The binder covers a mixed surface of helix, strand and loop on adenylate kinase from Bacteroidota. Tyrosines project from the target's helices, a short strand contributes a histidine and a phenylalanine, and an aspartate and a proline-rich loop lie alongside.

Target sequence: MRIHILGASGSGTTTLGQHLYQRTGIPHFDSDYYFWLPTTPPFLEKRNPDERMAMLNGDLAGLKSYILTGSVVSWGESMKSKFDLIIFLTIPPAIRLERLRRRELERYGEIIYTNPERNKQHLDFMEWAAGYDQENFSGRSKIGQERWLAEVTCPVLRIEGDTTIEERMTQSLAKIEELSRNGLHSGMS

Starting binder, an 88-residue helical miniprotein: MTDVERYDRFQREAERLLREAPGMTPEEFRERLRRAMREVLEGSAVPFEEVEGEFDAILRHYTNPRAQALMASMLLMRFFARGEARRR

Here is the predicted structure of the unmutated complex.
């Protein structure tokens, strides 16, 4: 079973991928590992697109099952056929942005508000994160993900709302079981 | 111990270290994360020596403890997946 978990920053795609690995043993990979060069400081320089695809394809080669978390919408046409299931996580924008704001405070402390340079970085991040729900955002957006999902041929499980990890696990495992049973029939044809 | 159990143990230790990180120097956090990786690989088909170079590169390049823990977890997964693919 080849699974992609798609959503916005702050939607919990990585957490779901980790829990699915723990329950099923299906190896879990995150697109950020391939997207960024290991610079100091991190998350500064993007990896060359051909190189990240070569690395990802190399790691996935020979695997009958995998979970890939984090959007690969802009990674090329070949990604549309690499999955047997896509799980699309959406949560209300206000809840998502509040989670991100709280996580920023927990990670960095009050300096994100009291230090002018850090406050600018925080506001820039929050503006970028808010762009997901905007029609003309040039970065990762819900509209862009929806457009891509309309072009894939595999089933899409949509998990919407402020759902718990337990609710997400229940729905995901049920869908995986359903498709494994149906995939056995399809594989024989 | 299975790869899933080793990975789960590393994740639990990394989460604990992240909660304690404000009380540590960066060197203390890196040393404890390194120890956690070495410990979960004891007796595994993937010895720490195979992972060590890439692991140390992660610790040099990422200064944010959460980024270090995330990238270390992904590295562990890559080595476990490589071992699984070769056993076919």
């Amino acid at each position: 079973m080849r699974i992609h978990i798609l959503g916005a920053s702050g939607s919990g795609t990585t957490t779901l991928g980790q829990h699915l690995y723990q329950r099923t043993g299906i190896p879990h990979f995150d697109s950020d590992y391939y997207f960024w060069l290991p610079t100091t400081p991190p998350f500064l320089e993007k990896r060359n697109p051909d190189e990240r695809m070569a690395m990802l394809n190399g790691d996935l080669a020979g695997l009958k099952s995998y979970i890939l978390t984090g959007s690969v919408v802009s990674w090329g046409e070949s990604m549309k056929s690499k999955f047997d299931l896509i799980i699309f996580l959406t949560i209300p924008p206000a809840i998502r942005l509040e989670r991100l704001r709280r996580r920023e405070l927990e990670r960095y402390g009050e300096i994100i508000y009291t230090n002018p340079e850090r406050n600018k970085q925080h506001l820039d991040f929050m503006e970028w994160a808010a762009g997901y729900d905007q029609e003309n955002f040039s970065g990762r957006s819900k509209i862009g993900q929806e457009r891509w999902l309309a072009e894939v041929t595999c089933p899409v499980l949509r998990i919407e709302g402020d759902t718990t990890i337990e609710e997400r696990m229940t729905q995901s495992l049920a869908k995986i079981e359903e498709l494994s049973r149906n995939g056995l029939h399809s594989g024989m044809s | 111990m299975t790869d899933v159990e080793r990975y789960d143990r590393f994740q639990r230790e990394a989460e604990r270290l992240l909660r304690e990180a404000p009380g540590m120097t960066p060197e203390e956090f890196r040393e404890r994360l390194r120890r956690a990786m070495r410990e979960v690989l004891e007796g595994s088909a993937v010895p720490f020596e195979e992972v060590e170079g890439e692991f140390d590169a992660i610790l040099r390049h990422y200064t944010n403890p959460r980024a270090q823990a995330l990238m270390a977890s992904m590295l562990l997964m890559r080595f476990f997946a490589r071992g699984e693919a070769r056993r076919r």

The binder's fourth helix lies against the target's strand and Tyr33. Its first helix meets target Tyr21, and the end of its third reaches the loop around target Pro38. All structures and effects on binding here are computed rather than measured, so they may be mistaken. Each mutant is compared with the parent sequence, meaning the best design up to that point.

## Mutant 1: R78N

With R78N, predicted affinity falls sharply. Binder Arg78, on helix 4, packs against and hydrogen-bonds to target Tyr33 while forming a salt bridge with target Asp59. Asparagine is neutral and probably too short to do the same, though the mutant has no reliable pose to inspect. The parent sequence stays.

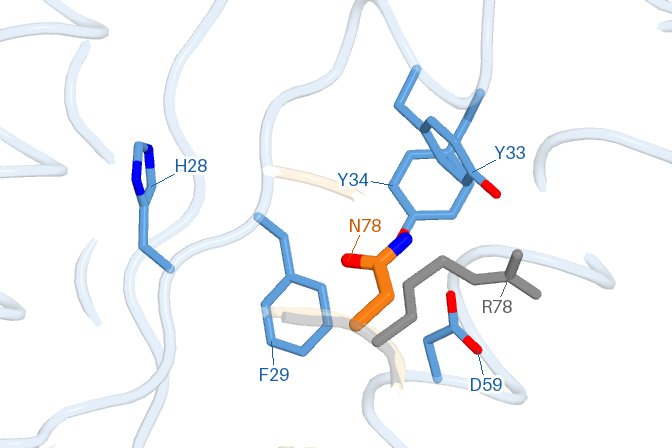
R78N near target Phe29, Tyr33 and Asp59, with the old side chain gray, the new one orange and target residues blue. Only one of the repeated predictions is pictured each time, with dashes for its possible hydrogen bonds; only those that persist from model to model count as bonds in the text.

## Mutant 2: R78G

R78G is also a far poorer predicted binder, and cannot be placed with confidence. Glycine offers no side chain to target Tyr33 or Asp59, and its flexibility may weaken the binder's fourth helix as well.

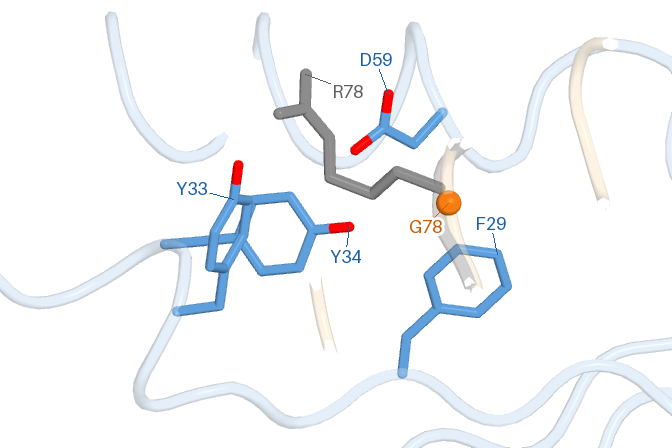
R78G laid onto the parent's pose, beside target Tyr33 and Asp59.

## Mutant 3: Y7R

Y7R brings a large predicted loss. Binder Tyr7, on helix 1, rests against target Tyr21. The mutant's binding mode is uncertain, but a flexible, charged arginine seems a poor replacement for a ring against that aromatic surface.

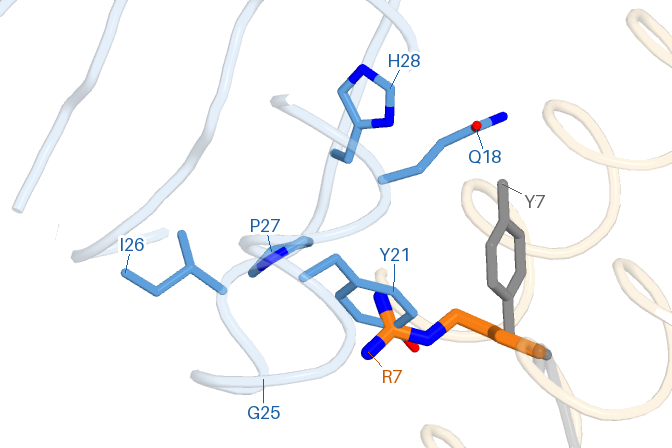
Y7R overlaid on the parent's pose, near target Gln18, Tyr21 and His28.

## Mutant 4: R78E+R88T

R78E+R88T is far inferior by the score, with no dependable pose. Glutamate would put a negative charge opposite target Asp59, where the salt bridge sits in the parent. The binder's terminal Arg88 has no lasting target contact, so position 78 is the likelier cause.

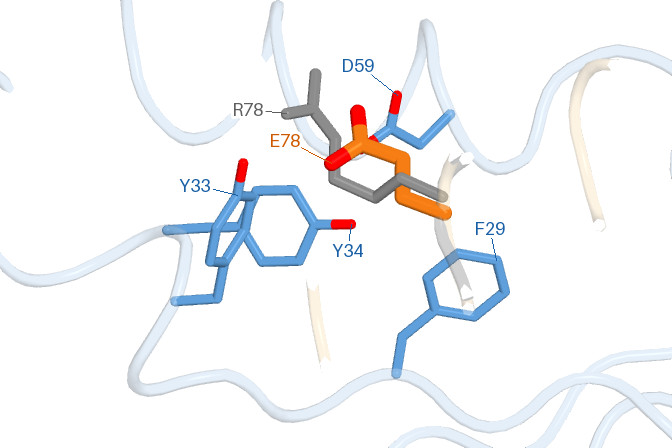
R78E on the parent's pose, with target Tyr33, Tyr34 and Asp59.

## Mutant 5: Y7Q+H61N

Predicted affinity falls with Y7Q+H61N. The binder gives up the ring that meets target Tyr21, and also His61 on helix 3, which lies against target Pro38 and Thr39 and hydrogen-bonds to the Pro38 backbone. Both amides offer less packing surface, but the pose is unresolved and either could be responsible.

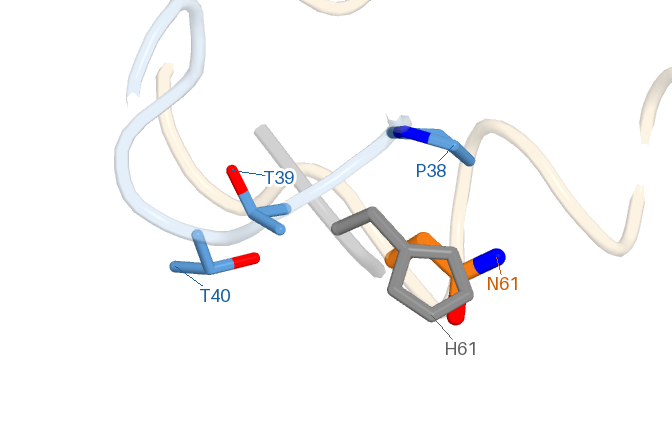
H61N beside target Pro38, Thr39 and Thr40.

## Mutant 6: M77Q+R78Y

M77Q+R78Y makes a much poorer predicted binder. Binder Met77, on helix 4, nestles among target Tyr21, Pro27 and His28. Glutamine would make that contact more polar, while tyrosine at 78 cannot form a salt bridge. No trustworthy pose emerges, and both changes may contribute.

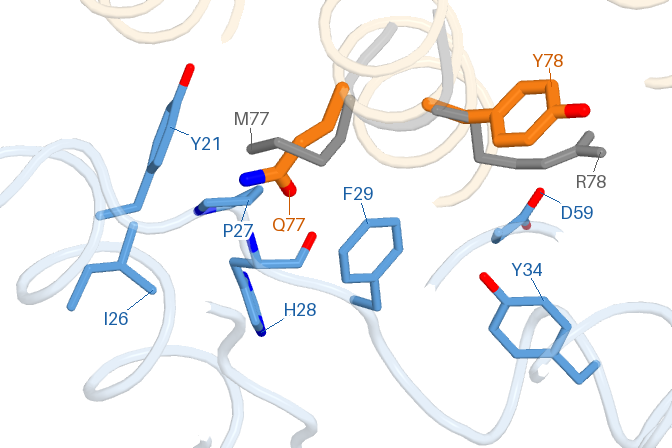
M77Q+R78Y laid onto the parent's pose, among target Tyr21, Pro27, His28 and Asp59.

## Mutant 7: M77K+R78H

A large predicted loss follows M77K+R78H too, again without a settled pose. Lysine would bring charge into the methionine's packing site. Histidine is shorter than arginine and mostly neutral, so it is probably a weak partner for target Asp59.

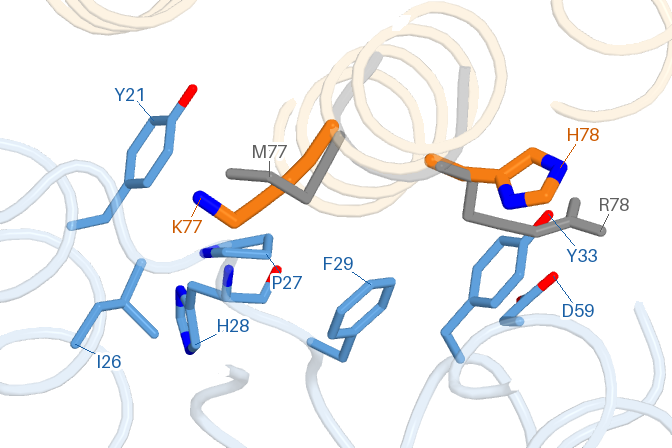
M77K+R78H on the parent's pose, near target Tyr21, Pro27, Tyr33 and Asp59.

## Mutant 8: M77F

M77F alone sends predicted affinity steeply down, so hydrophobicity is not enough at this position. The new contacts are unknown, but methionine can presumably bend to fit among target Tyr21, Pro27 and His28 where a rigid ring cannot.

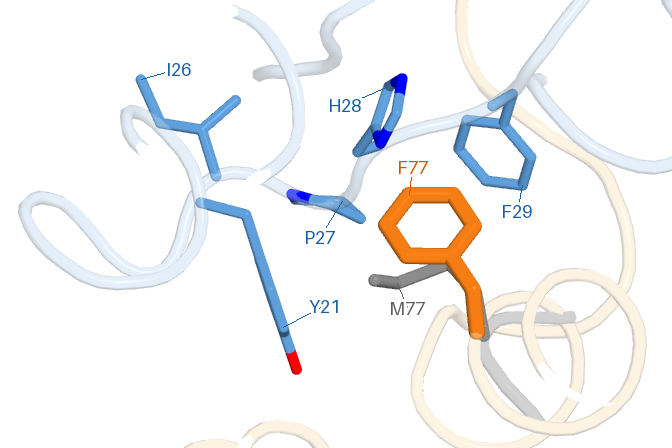
M77F overlaid on the parent's pose, against target Tyr21, Pro27 and His28.

## Mutant 9: R78M+A81M

R78M+A81M is inferior by the score. Methionine keeps some of the aliphatic reach of binder Arg78 without its polar interactions, and adds bulk where binder Ala81 meets target Phe29. The drop is milder than for the earlier mutants at 78, but with paired substitutions and an uncertain pose, the reason remains open.

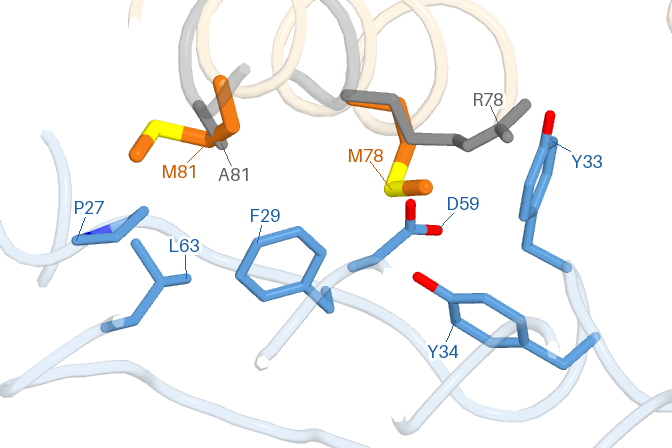
R78M+A81M with target Phe29, Tyr33, Asp59 and Leu63.

## Mutant 10: V4E+M71Y

V4E+M71Y gives a predicted loss. Binder Val4, on helix 1, touches target Tyr21 and Gln22, and binder Met71, on helix 4, leans on target Tyr33. Charge at the first site or a stiff ring at the second could disturb packing, though the mutant cannot be placed well enough to tell.

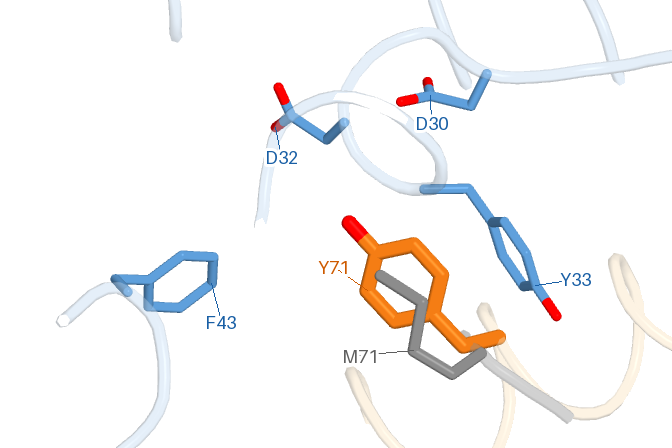
M71Y near target Asp30, Asp32, Tyr33 and Phe43.

## Mutant 11: H61F+M77E

Predicted affinity falls a long way with H61F+M77E, and the binding mode is undefined. Phenylalanine cannot reproduce the histidine's hydrogen bond to the backbone of target Pro38. Glutamate at 77 would probably have to shed water to occupy the methionine's site, which is costly for a charged group.

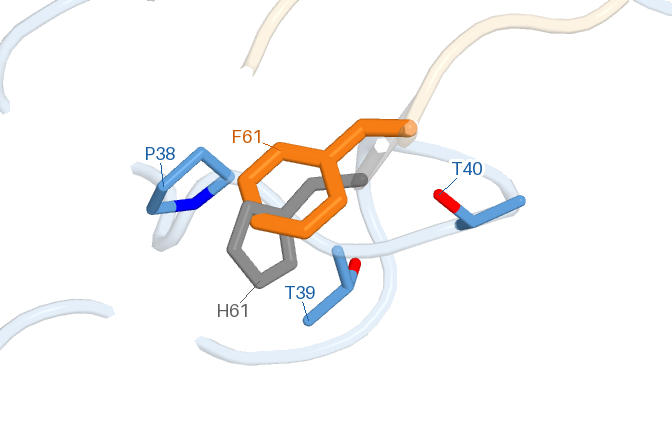
H61F next to target Pro38, Thr39 and Thr40.

## Mutant 12: F80Y+A81Q

F80Y+A81Q is far inferior by the score, leaving the starting design as the parent sequence. On binder helix 4, Phe80 only grazes target Tyr21, whereas Ala81 sits against target Phe29. Crowding by glutamine is plausible, but there is no reliable pose, and the added hydroxyl at 80 may also matter.

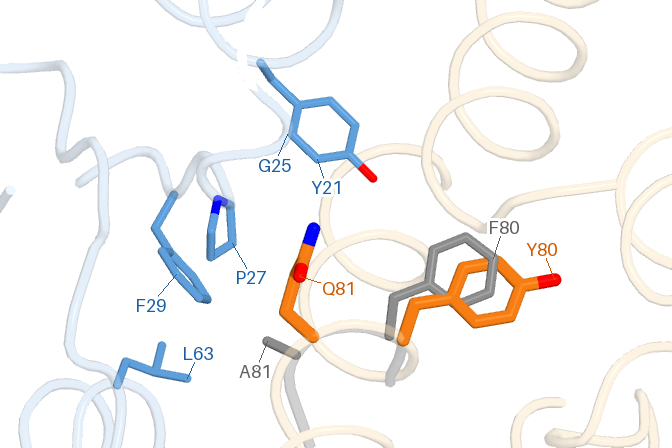
F80Y+A81Q laid onto the parent's pose, with target Tyr21, Pro27, Phe29 and Leu63.

## Mutant 13: R66Y

With R66Y, predicted affinity rises sharply, and this becomes the parent sequence. Binder Arg66, early in helix 4, has no stable partner, while the tyrosine packs against target Pro38 and Pro42. Aromatic faces pair well with proline rings, which may explain the gain.

The pose also shifts. Binder Asn64 now hydrogen-bonds to target Thr40 and the Pro38 backbone, and binder Ala67 meets that same proline. In exchange, binder His61 lets go of target Pro38, and binder Tyr62 of target Pro42.

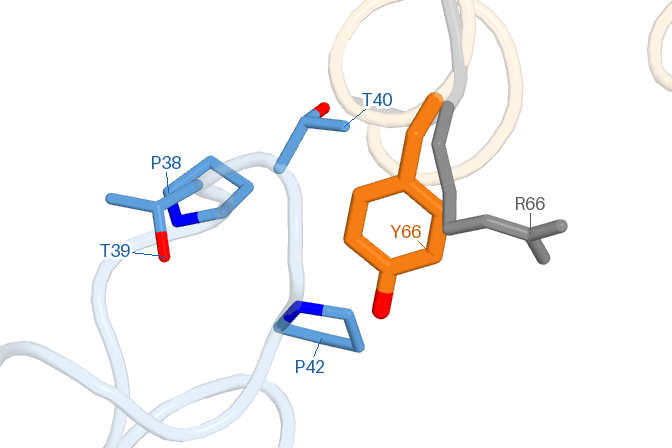
R66Y with the old binder laid onto the new pose, beside target Pro38, Thr40 and Pro42.

## Mutant 14: F80L+A85V

F80L+A85V is a better predicted binder, and both substitutions carry forward. Late in helix 4, binder Ala85 only brushes target Gly62 and Leu63, and the larger valine packs against both. Binder Leu80 lightly touches target Tyr21, with which this parent's Phe80 has no steady contact. The valine's extra nonpolar surface is an attractive explanation, but it is not tested alone.

The binder moves again. The backbones of its Asp3 and Val4 gain hydrogen bonds to target Tyr21, and its His61 regains the bond to target Pro38. Binder Asn64 loses its bonds to that loop, and binder Tyr66 leaves Pro38.

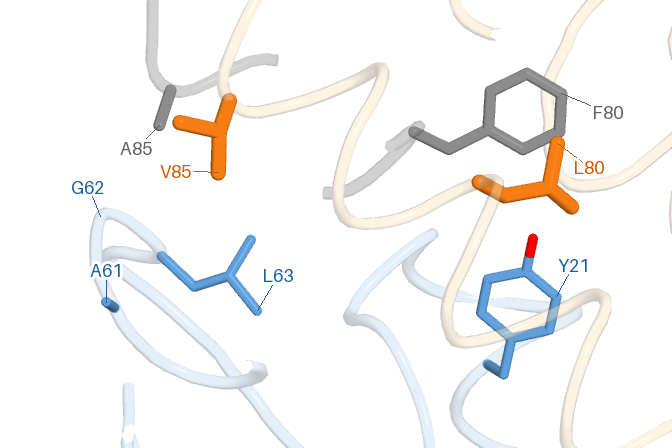
F80L+A85V with target Tyr21, Gly62 and Leu63.

## Mutant 15: A67D+R88Q

A67D+R88Q yields a predicted gain and becomes the parent sequence. Binder Asp67, on helix 4, packs against target Pro42, whereas this parent's alanine has no persistent contact. At the binder's tail, Arg88 lies close to the like-charged target Lys64, and neutral glutamine packs against that lysine instead, plausibly relieving repulsion. Binder Asn64 also gains a hydrogen bond to the backbone of target Arg107 and contact with target Tyr108. Either substitution, or both, could account for the gain.

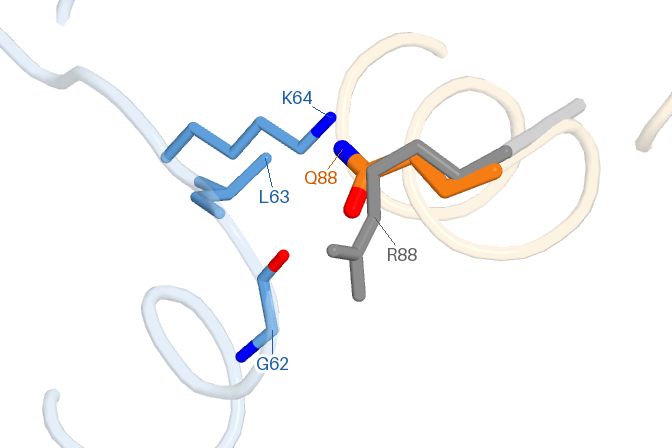
R88Q beside target Gly62, Leu63 and Lys64.

## Mutant 16: V4R+H61L

V4R+H61L is inferior by the score and is not kept. Binder Arg4 retains the valine's contacts with target Tyr21, adding packing against target Gln22 and a hydrogen bond to its backbone. Binder Leu61 preserves the histidine's contacts with target Pro38 and Thr40. These local contacts do not explain the loss. Farther off, binder Asp67 leaves target Pro42, and binder Gln88 trades target Lys64 for a hydrogen bond to the Gly62 backbone.

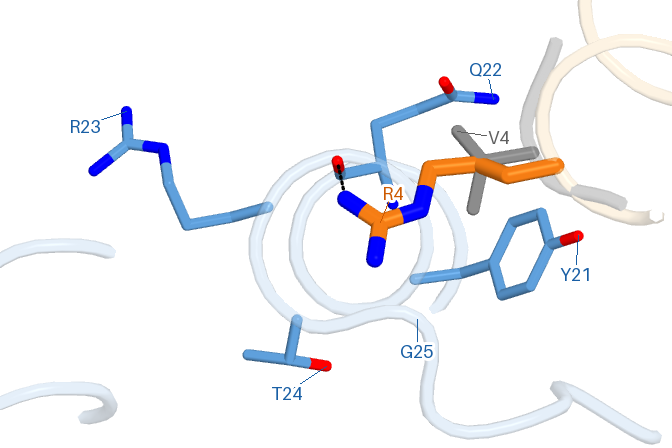
V4R near target Tyr21, Gln22 and Gly25.

## Mutant 17: D3N+V85G

Predicted affinity falls with D3N+V85G, so the parent sequence stands. Binder Asn3, on helix 1, keeps the backbone hydrogen bond to target Tyr21, but Gly85 loses the valine's packing against target Gly62 and Leu63. Binder Ala81 and Glu84 also leave Leu63, and binder Asp67 leaves target Pro42. New packing of binder Ala81 against target Pro27, and a salt bridge from binder Arg82 to target Asp59, apparently do not compensate. Glycine is the likelier cause, although it is not isolated.

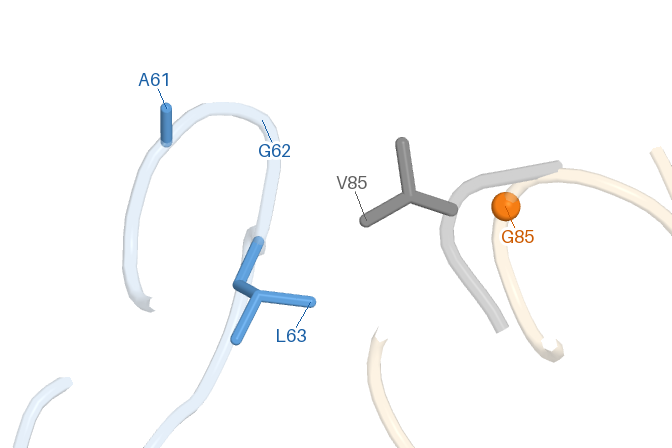
V85G opposite target Ala61, Gly62 and Leu63.

## The best design and what the target favors

The best predicted binder is mutant 15, which carries R66Y+A67D+F80L+A85V+R88Q. It is far superior to the start by the score, and its interface is modelled with confidence.

Final sequence: MTDVERYDRFQREAERLLREAPGMTPEEFRERLRRAMREVLEGSAVPFEEVEGEFDAILRHYTNPYDQALMASMLLMRFLARGEVRRQ

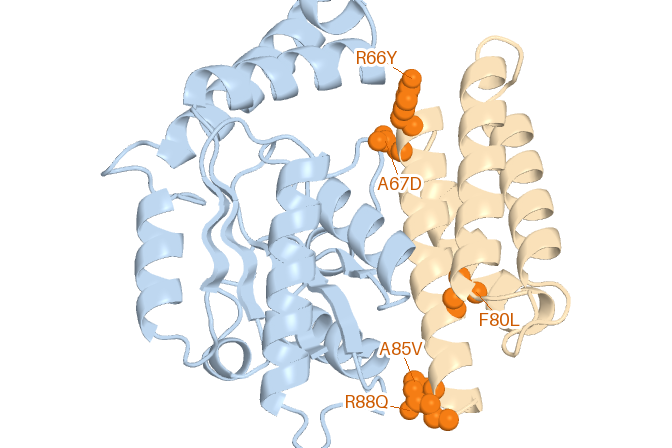
The final complex, with the target pale blue, the binder pale orange and side chains that differ from the start as orange spheres.

The predictions favor an interface carried by binder helix 4. At its center they prefer Arg78, long and positive enough to engage target Tyr33 and Asp59, and a flexible, nonpolar Met77 among target Tyr21, Pro27 and His28. Binder Met71, Met74 and Leu75 cover target Tyr33, and a small Ala81 fits against target Phe29, though none of these is tested alone. On helix 1, aromatic Tyr7 is strongly preferred to arginine against target Tyr21.

At the edges, tyrosine at binder position 66 gives the clearest predicted gain, although its partner changes from the target's prolines to Arg107 in the final pose. Paired substitutions give more tentative support to binder His61 and Asp67 at the proline loop, Leu80, a nonpolar Val85 against target Gly62 and Leu63, and a neutral Gln88 beside target Lys64. The predictions disfavor every tested replacement of binder Arg78 and a rigid ring at 77. Less directly, they also disfavor polar or charged residues at 77, bulk at 81 and glycine at 85.